The target is Novel plant SNARE 13 isoform X4, from Pentapetalae.

Target sequence: MATSLQMSPQVEQILGEIRDNFRFLANGFQRLDKIKDSNRQSKQLEELKDKMVECKRLIKEFDREIKDEEGKNPPEVNKQLNDEKQSMIECAGSKARQGAAR

Starting antibody Fv, numbered sequentially along each chain: VH: EVQLEQSGAELMKPGASVKISCKATGYSLLNHDMEWIKQRPGHSLEWIGEISLRLDYTYYNEKVKGKVTFTADASSNTAYMQLSSLTSEDSAVYYCARSDLPLDYWGQGTTLTVSS VL: DIELTQSPATLSVTPGDSVSLSCRASQSVRKRLHWYQQKSHESPRLLIKYASQLESGIPSRFSGSGSGTDFTLSINSVETEDFGVYFCQQRLGTPATFGGGTKLDIK

Predicted starting complex, target first:
Amino acid sequence: MATSLQMSPQVEQILGEIRDNFRFLANGFQRLDKIKDSNRQSKQLEELKDKMVECKRLIKEFDREIKDEEGKNPPEVNKQLNDEKQSMIECAGSKARQGAAR
Amino acid sequence: EVQLEQSGAELMKPGASVKISCKATGYSLLNHDMEWIKQRPGHSLEWIGEISLRLDYTYYNEKVKGKVTFTADASSNTAYMQLSSLTSEDSAVYYCARSDLPLDYWGQGTTLTVSS
Amino acid sequence: DIELTQSPATLSVTPGDSVSLSCRASQSVRKRLHWYQQKSHESPRLLIKYASQLESGIPSRFSGSGSGTDFTLSINSVETEDFGVYFCQQRLGTPATFGGGTKLDIK
Repeated sequence: MATSLQMSPQVEQILGEIRDNFRFLANGFQRLDKIKDSNRQSKQLEELKDKMVECKRLIKEFDREIKDEEGKNPPEVNKQLNDEKQSMIECAGSKARQGAAR
Repeated sequence: EVQLEQSGAELMKPGASVKISCKATGYSLLNHDMEWIKQRPGHSLEWIGEISLRLDYTYYNEKVKGKVTFTADASSNTAYMQLSSLTSEDSAVYYCARSDLPLDYWGQGTTLTVSS
Repeated sequence: DIELTQSPATLSVTPGDSVSLSCRASQSVRKRLHWYQQKSHESPRLLIKYASQLESGIPSRFSGSGSGTDFTLSINSVETEDFGVYFCQQRLGTPATFGGGTKLDIK
């Protein structure tokens, strides 16, 4: 996670939104296993899928923003931001597999 | 050399469905997102949406929600756009374009004509 | 949606003239504004990226300027091959909307 003072307000905002989405998804999948009614389970799963789409959109926006700022940052900061991007892509893939397994 | 080759012109009846293909050569769809653009004669370009194989992600303009479905086949390096429940409003030229932040490569366009 | 308003809608010029095309956004798009050229019966072609960066292979008579909400595409000494329609596109907001286009016609 990039927590440097060199992170722009735009990057910080997008990263915060992504983290909020991951928290929503983690909590949502945890609760999904406890829903017995098939109609309610399907509705909850659809909401989680919609949130996953939003999360991936934000990761794409994060990628665009860090590329826009690449020339303004020290190489170390750029590496941290790219590592964070890759971590988020992997996390989104993991959450998507949780949804598909259900 | 990057190229996007789209399937040929389609003449369809209202209510039908059509699937337009866009084959990429010179790069992998796994590395660059694909976007789809609609252009009716005498009108501007309309962004339909995007597909990202790297993120396993699709996004549709709200104006086309429920009408359009994007898919892709990584093994053939081909993207697809399906249009359902066709009306005359769907008559247009449709483009696929590679997203390297701006749209740097475009397909040649596929003309769709929907008439009774 | 972020609206892009292009003006004029049509611009009639003689080869050799210099022209400026306007694109105005309904809210700031920072520098995420791109210009495309579409000649008759062709697909669009990227000309300018990020408001002012000339795409590789595009003649230097094309240039772009602006940021935020007001953007300009300039063509110094129009050539016969430049006639066609020019579109701006913003890629800050989703959907990534286009302007209505400016048709550059021979006078």

All structures and binding effects here are computed rather than measured, and may be mistaken.

## Variant 1

Q: Heavy Arg54 forms a salt bridge with target Asp63, and light Arg32 with target Glu61, Glu65 and Asp68. What does heavy Arg54Ile/light Arg32Tyr do?

A: Predicted affinity decreases sharply, and the starting design remains the baseline. The binder cannot be placed reliably. Removing positive charges that face acidic residues is a likely cause, though either substitution could be responsible.

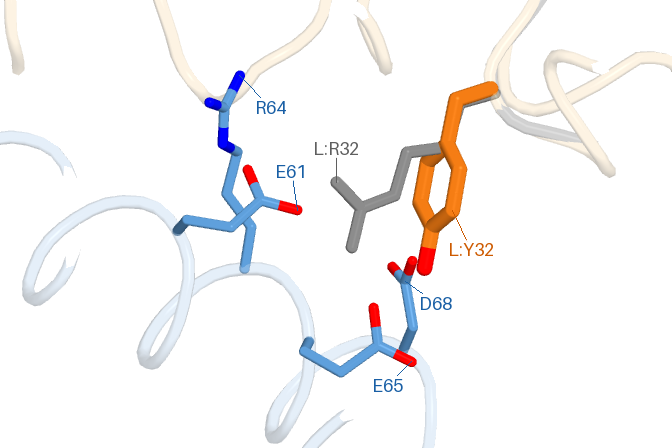
Light Arg32Tyr is overlaid on the earlier pose near Glu61, Arg64, Glu65 and Asp68, with the old side chain gray, the new orange and target residues blue. Each close-up shows one of several predicted models, with close polar atoms joined by dashes; the discussion ignores those that don't recur across predictions.

## Variant 2

Q: Heavy Leu101 rests against target Arg64, while light Thr94 only grazes target Arg57. How does heavy Leu101Phe/light Thr94Glu fare?

A: It comes out ahead in the prediction and becomes the baseline. The phenylalanine spans target Asp63, Arg64 and Lys67, and the glutamate pairs with Arg64. Heavy Asp100 also gains a salt bridge to target Lys67, and light Arg30 to target Asp68. Broader packing and better charge pairing may both contribute.

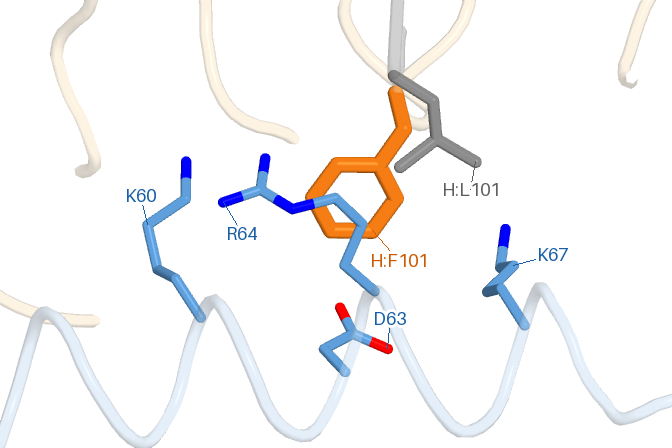
Heavy Leu101Phe is shown with target Lys60, Asp63, Arg64 and Lys67.

## Variant 3

Q: Light Arg30, in CDR-L1, pairs with target Glu65 and Asp68. What happens with Arg30Asn?

A: The variant is inferior by the score. Asparagine finds no lasting contact, the pose shifts, and light Arg32 loses target Asp68. A long, positive side chain probably helps hold this loop against the acidic patch.

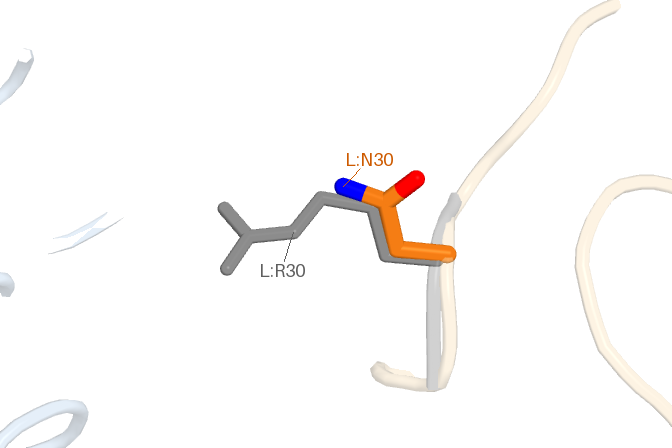
Light Arg30Asn is shown with the old binder overlaid on the new pose and no target residue near enough to draw.

## Variant 4

Q: Heavy Phe101, in CDR-H3, covers target Asp63, Arg64 and Lys67. What if Phe101Leu restores the original residue?

A: Predicted affinity decreases, so phenylalanine stays. Leucine reaches only Arg64. This lone reversal shows that phenylalanine contributes in its own right, probably by laying its flat ring across the carbon portions of these charged side chains.

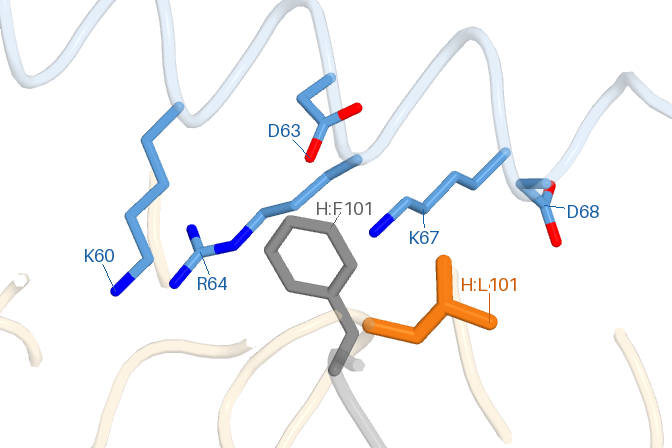
Heavy Phe101Leu is shown with target Lys60, Asp63, Arg64, Lys67 and Asp68.

## Variant 5

Q: Heavy Asp56 has a backbone hydrogen bond with target Lys56, and heavy Phe101 lies over target Asp63, Arg64 and Lys67. How does heavy Asp56Phe/Phe101Trp compare?

A: It comes out behind in the prediction. Heavy Phe56 keeps the backbone bond and meets target Gly93, Ala96 and Arg97. Tryptophan retains the old packing, adds target Lys60 and hydrogen-bonds to Asp63. These added contacts do not explain the decline.

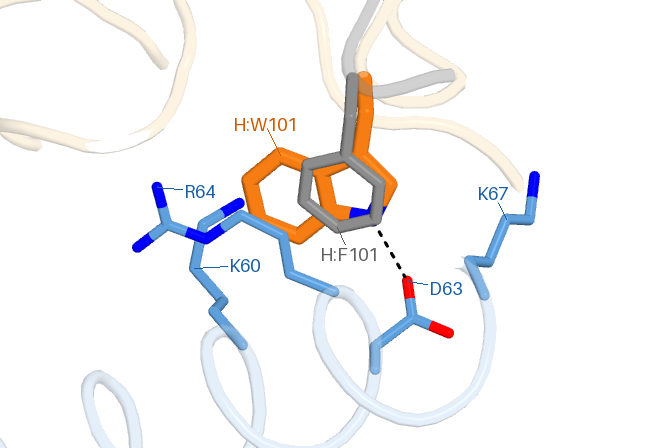
Heavy Phe101Trp is shown with target Lys60, Asp63, Arg64 and Lys67.

## Variant 6

Q: In CDR-H2, heavy Asp56 bonds to target Lys56 through the backbone, and heavy Tyr57 leans on target Arg57. What follows from heavy Asp56Ile/Tyr57Asn?

A: Predicted affinity is about unchanged, and the baseline stands. Isoleucine meets target Ile89, and asparagine target Lys56. Target Lys60 trades heavy Asp33 for light Glu94, while heavy Leu55 loses its contact with target Ile59. Gains and losses seem to cancel.

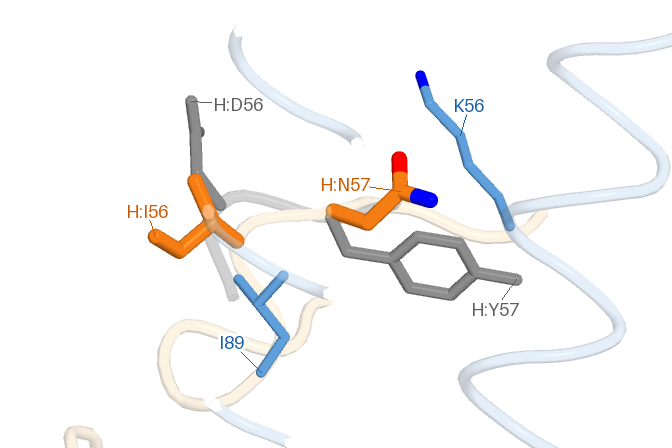
Heavy Asp56Ile/Tyr57Asn is shown near target Lys56 and Ile89, with the old binder overlaid on the new pose.

## Variant 7

Q: Heavy Asp100 pairs with target Lys67, and light Arg32 with target Glu61, Glu65 and Asp68. Where does heavy Asp100Gln/light Arg32Lys land?

A: It is level by the score and is not adopted. Glutamine hydrogen-bonds to Lys67, while the new lysine pairs with Glu65 and rests against Asp68. Keeping a polar partner at one site and a positive charge at the other may be sufficient.

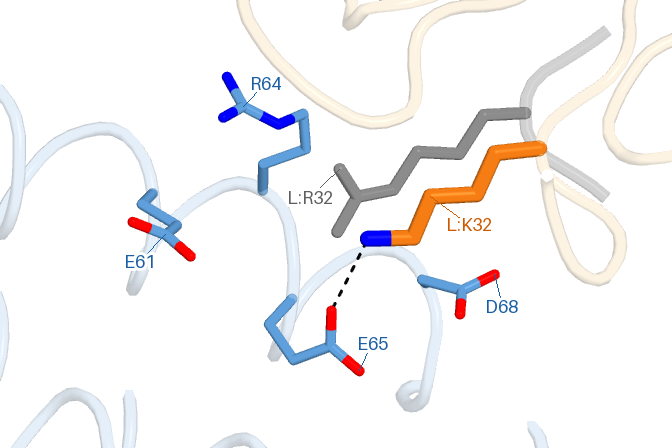
Light Arg32Lys is shown with target Glu61, Arg64, Glu65 and Asp68.

## Variant 8

Q: Neither heavy Ser52 nor light Lys31 touches the target consistently. What comes of heavy Ser52Asp/light Lys31Gln?

A: Predicted affinity increases, and both substitutions enter the baseline. The aspartate forms a salt bridge with target Lys60, while the glutamine stays out of steady contact. The new charge pair is the likelier explanation, although neither substitution is tested alone.

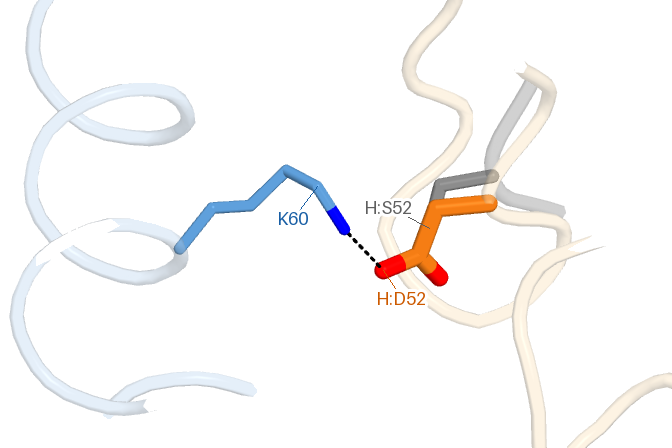
Heavy Ser52Asp is shown with target Lys60.

## Variant 9

Q: Heavy Tyr57 lies along target Lys56, Arg57 and Lys60, and heavy Phe101 along target Asp63, Arg64 and Lys67. How does heavy Tyr57Phe/Phe101Ser perform?

A: This pair falls behind in the prediction. Heavy Phe57 keeps the same neighbors, but the small serine loses its hold on the target. Lost packing at heavy 101 is the probable cause, consistent with the leucine result.

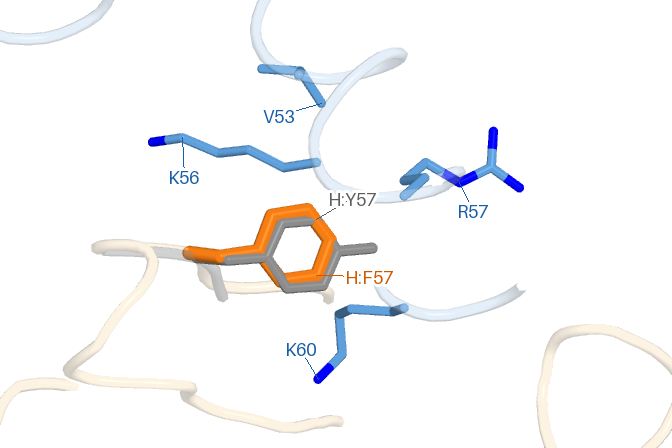
Heavy Tyr57Phe is shown with target Val53, Lys56, Arg57 and Lys60.

## Variant 10

Q: Heavy Asp33, in CDR-H1, forms a salt bridge with target Lys60. What is the effect of Asp33Tyr?

A: It is inferior by the score. Tyrosine presses against Lys60 and hydrogen-bonds to target Asp63, but heavy Asp52 also loses its salt bridge to Lys60. Disturbing that neighboring pair may be what tips the balance.

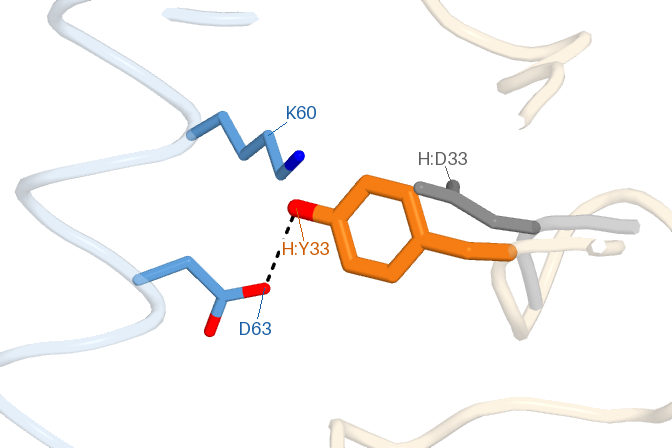
Heavy Asp33Tyr is shown with target Lys60 and Asp63.

## Variant 11

Q: Heavy Leu55 nestles against target Ile59, Lys60 and Ile89, with a backbone bond to target Lys56. Heavy Phe101 covers target Asp63, Arg64 and Lys67. What about heavy Leu55Asn/Phe101Ile?

A: It comes out far behind in the prediction, with no dependable binding arrangement. Polar asparagine probably suits the target's isoleucines poorly, and heavy 101 loses its ring. Their separate effects are unknown.

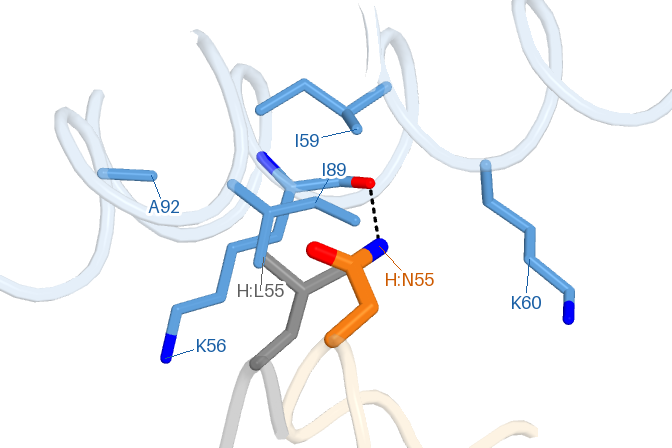
Heavy Leu55Asn is shown with target Lys56, Ile59, Lys60, Ile89 and Ala92.

## Variant 12

Q: Heavy Asp33 still pairs with target Lys60 in the baseline. How does Asp33Phe do?

A: Predicted affinity holds roughly steady, and aspartate is retained. Phenylalanine lies against Lys60 and, unlike tyrosine, leaves the heavy Asp52 salt bridge intact. Packing can apparently replace the charge here, provided that neighboring pair survives.

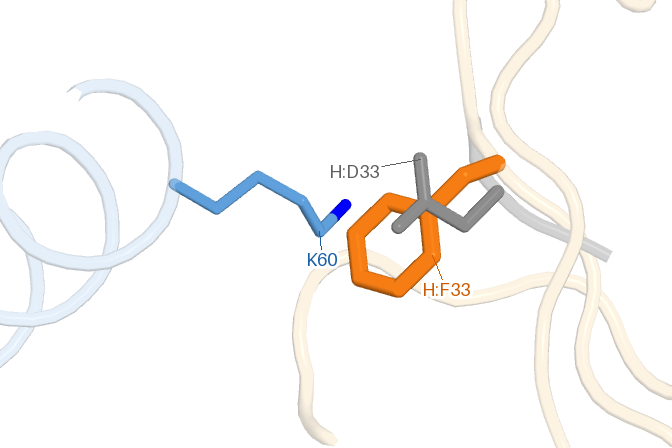
Heavy Asp33Phe is shown with target Lys60.

## Variant 13

Q: Target Lys67 pairs with heavy Asp100 and touches light Tyr50. What does heavy Asp100Glu/light Tyr50Ser change?

A: The prediction is about even, so the baseline stays. Glutamate preserves the salt bridge, while serine makes no consistent contact. The flexible lysine seems to accept either acid, and the tyrosine contact may matter little.

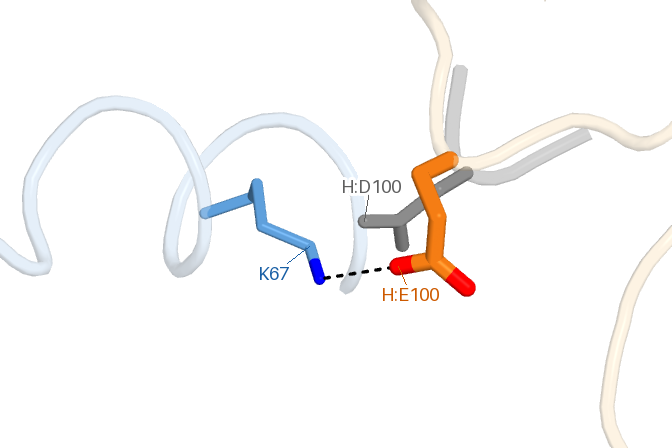
Heavy Asp100Glu is shown with target Lys67.

## Variant 14

Q: Heavy Glu50, in CDR-H2, forms a salt bridge with target Lys60. What results from Glu50Tyr?

A: The variant is superior by the score and becomes the baseline. Tyrosine packs against Lys60. Since heavy Asp33 and Asp52 already pair with that lysine, a ring along its carbon chain may be worth more than another crowded negative charge.

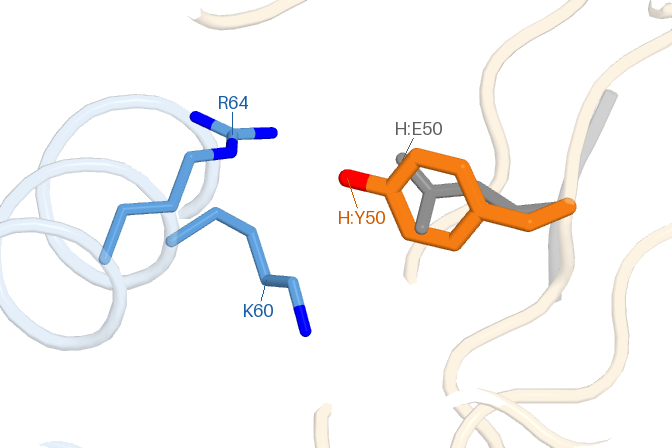
Heavy Glu50Tyr is shown with target Lys60 and Arg64.

## Variant 15

Q: Heavy Asp33 pairs with target Lys60, and light Arg30 with target Glu65 and Asp68. How does heavy Asp33Pro/light Arg30Val turn out?

A: Predicted affinity decreases steeply, and no trustworthy pose emerges. Valine cannot pair with the acidic patch, echoing the asparagine result, and proline may distort CDR-H1. Either or both could account for the drop.

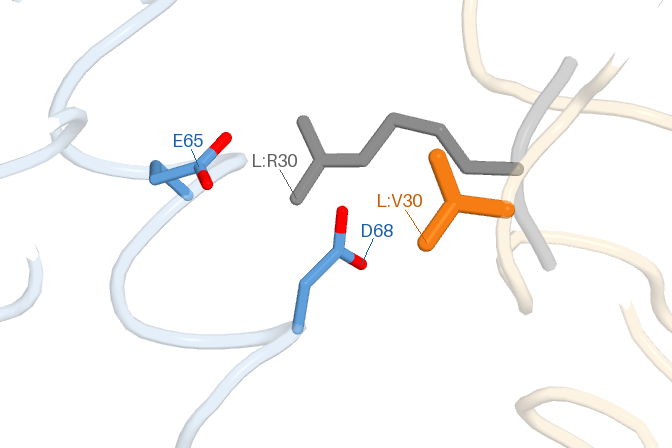
Light Arg30Val is shown with target Glu65 and Asp68.

## The resulting design

The best design is variant 14, carrying heavy Glu50Tyr/Ser52Asp/Leu101Phe and light Lys31Gln/Thr94Glu. It comes out far ahead of the start in the prediction, with a confidently modelled interface.

Final sequence: VH: EVQLEQSGAELMKPGASVKISCKATGYSLLNHDMEWIKQRPGHSLEWIGYIDLRLDYTYYNEKVKGKVTFTADASSNTAYMQLSSLTSEDSAVYYCARSDFPLDYWGQGTTLTVSS VL: DIELTQSPATLSVTPGDSVSLSCRASQSVRQRLHWYQQKSHESPRLLIKYASQLESGIPSRFSGSGSGTDFTLSINSVETEDFGVYFCQQRLGEPATFGGGTKLDIK

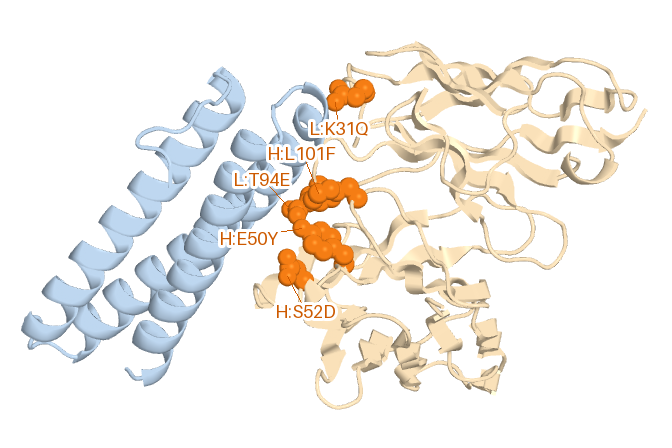
The final complex is shown with the target pale blue, the binder pale orange and side chains that differ from the start as orange spheres.

## What this target wants

The predictions favor a mix of charge pairing and packing along a highly charged helical face. Around target Lys60, they favor tyrosine at heavy 50 alongside aspartate at heavy 52, with aspartate or phenylalanine at heavy 33. Heavy 101 does best with phenylalanine across target Asp63, Arg64 and Lys67. The best design also pairs light Glu94 with Arg64 and heavy Asp100 with Lys67, though glutamate and glutamine appear tolerated at heavy 100.

The acidic patch of target Glu61, Glu65 and Asp68 calls for positive side chains: arginine at light 30, and arginine or possibly lysine at light 32. Hydrophobic heavy Leu55 appears to suit target Ile59 and Ile89, whereas heavy 56 and 57 allow some change.

The predictions argue against removing the CDR-L1 arginines' charges, shrinking heavy 101 or placing tyrosine at heavy 33. Heavy Ile54, Asn55, Phe56, Trp101 and Pro33 also warrant caution, though each lowers predicted affinity only in a variant with another substitution.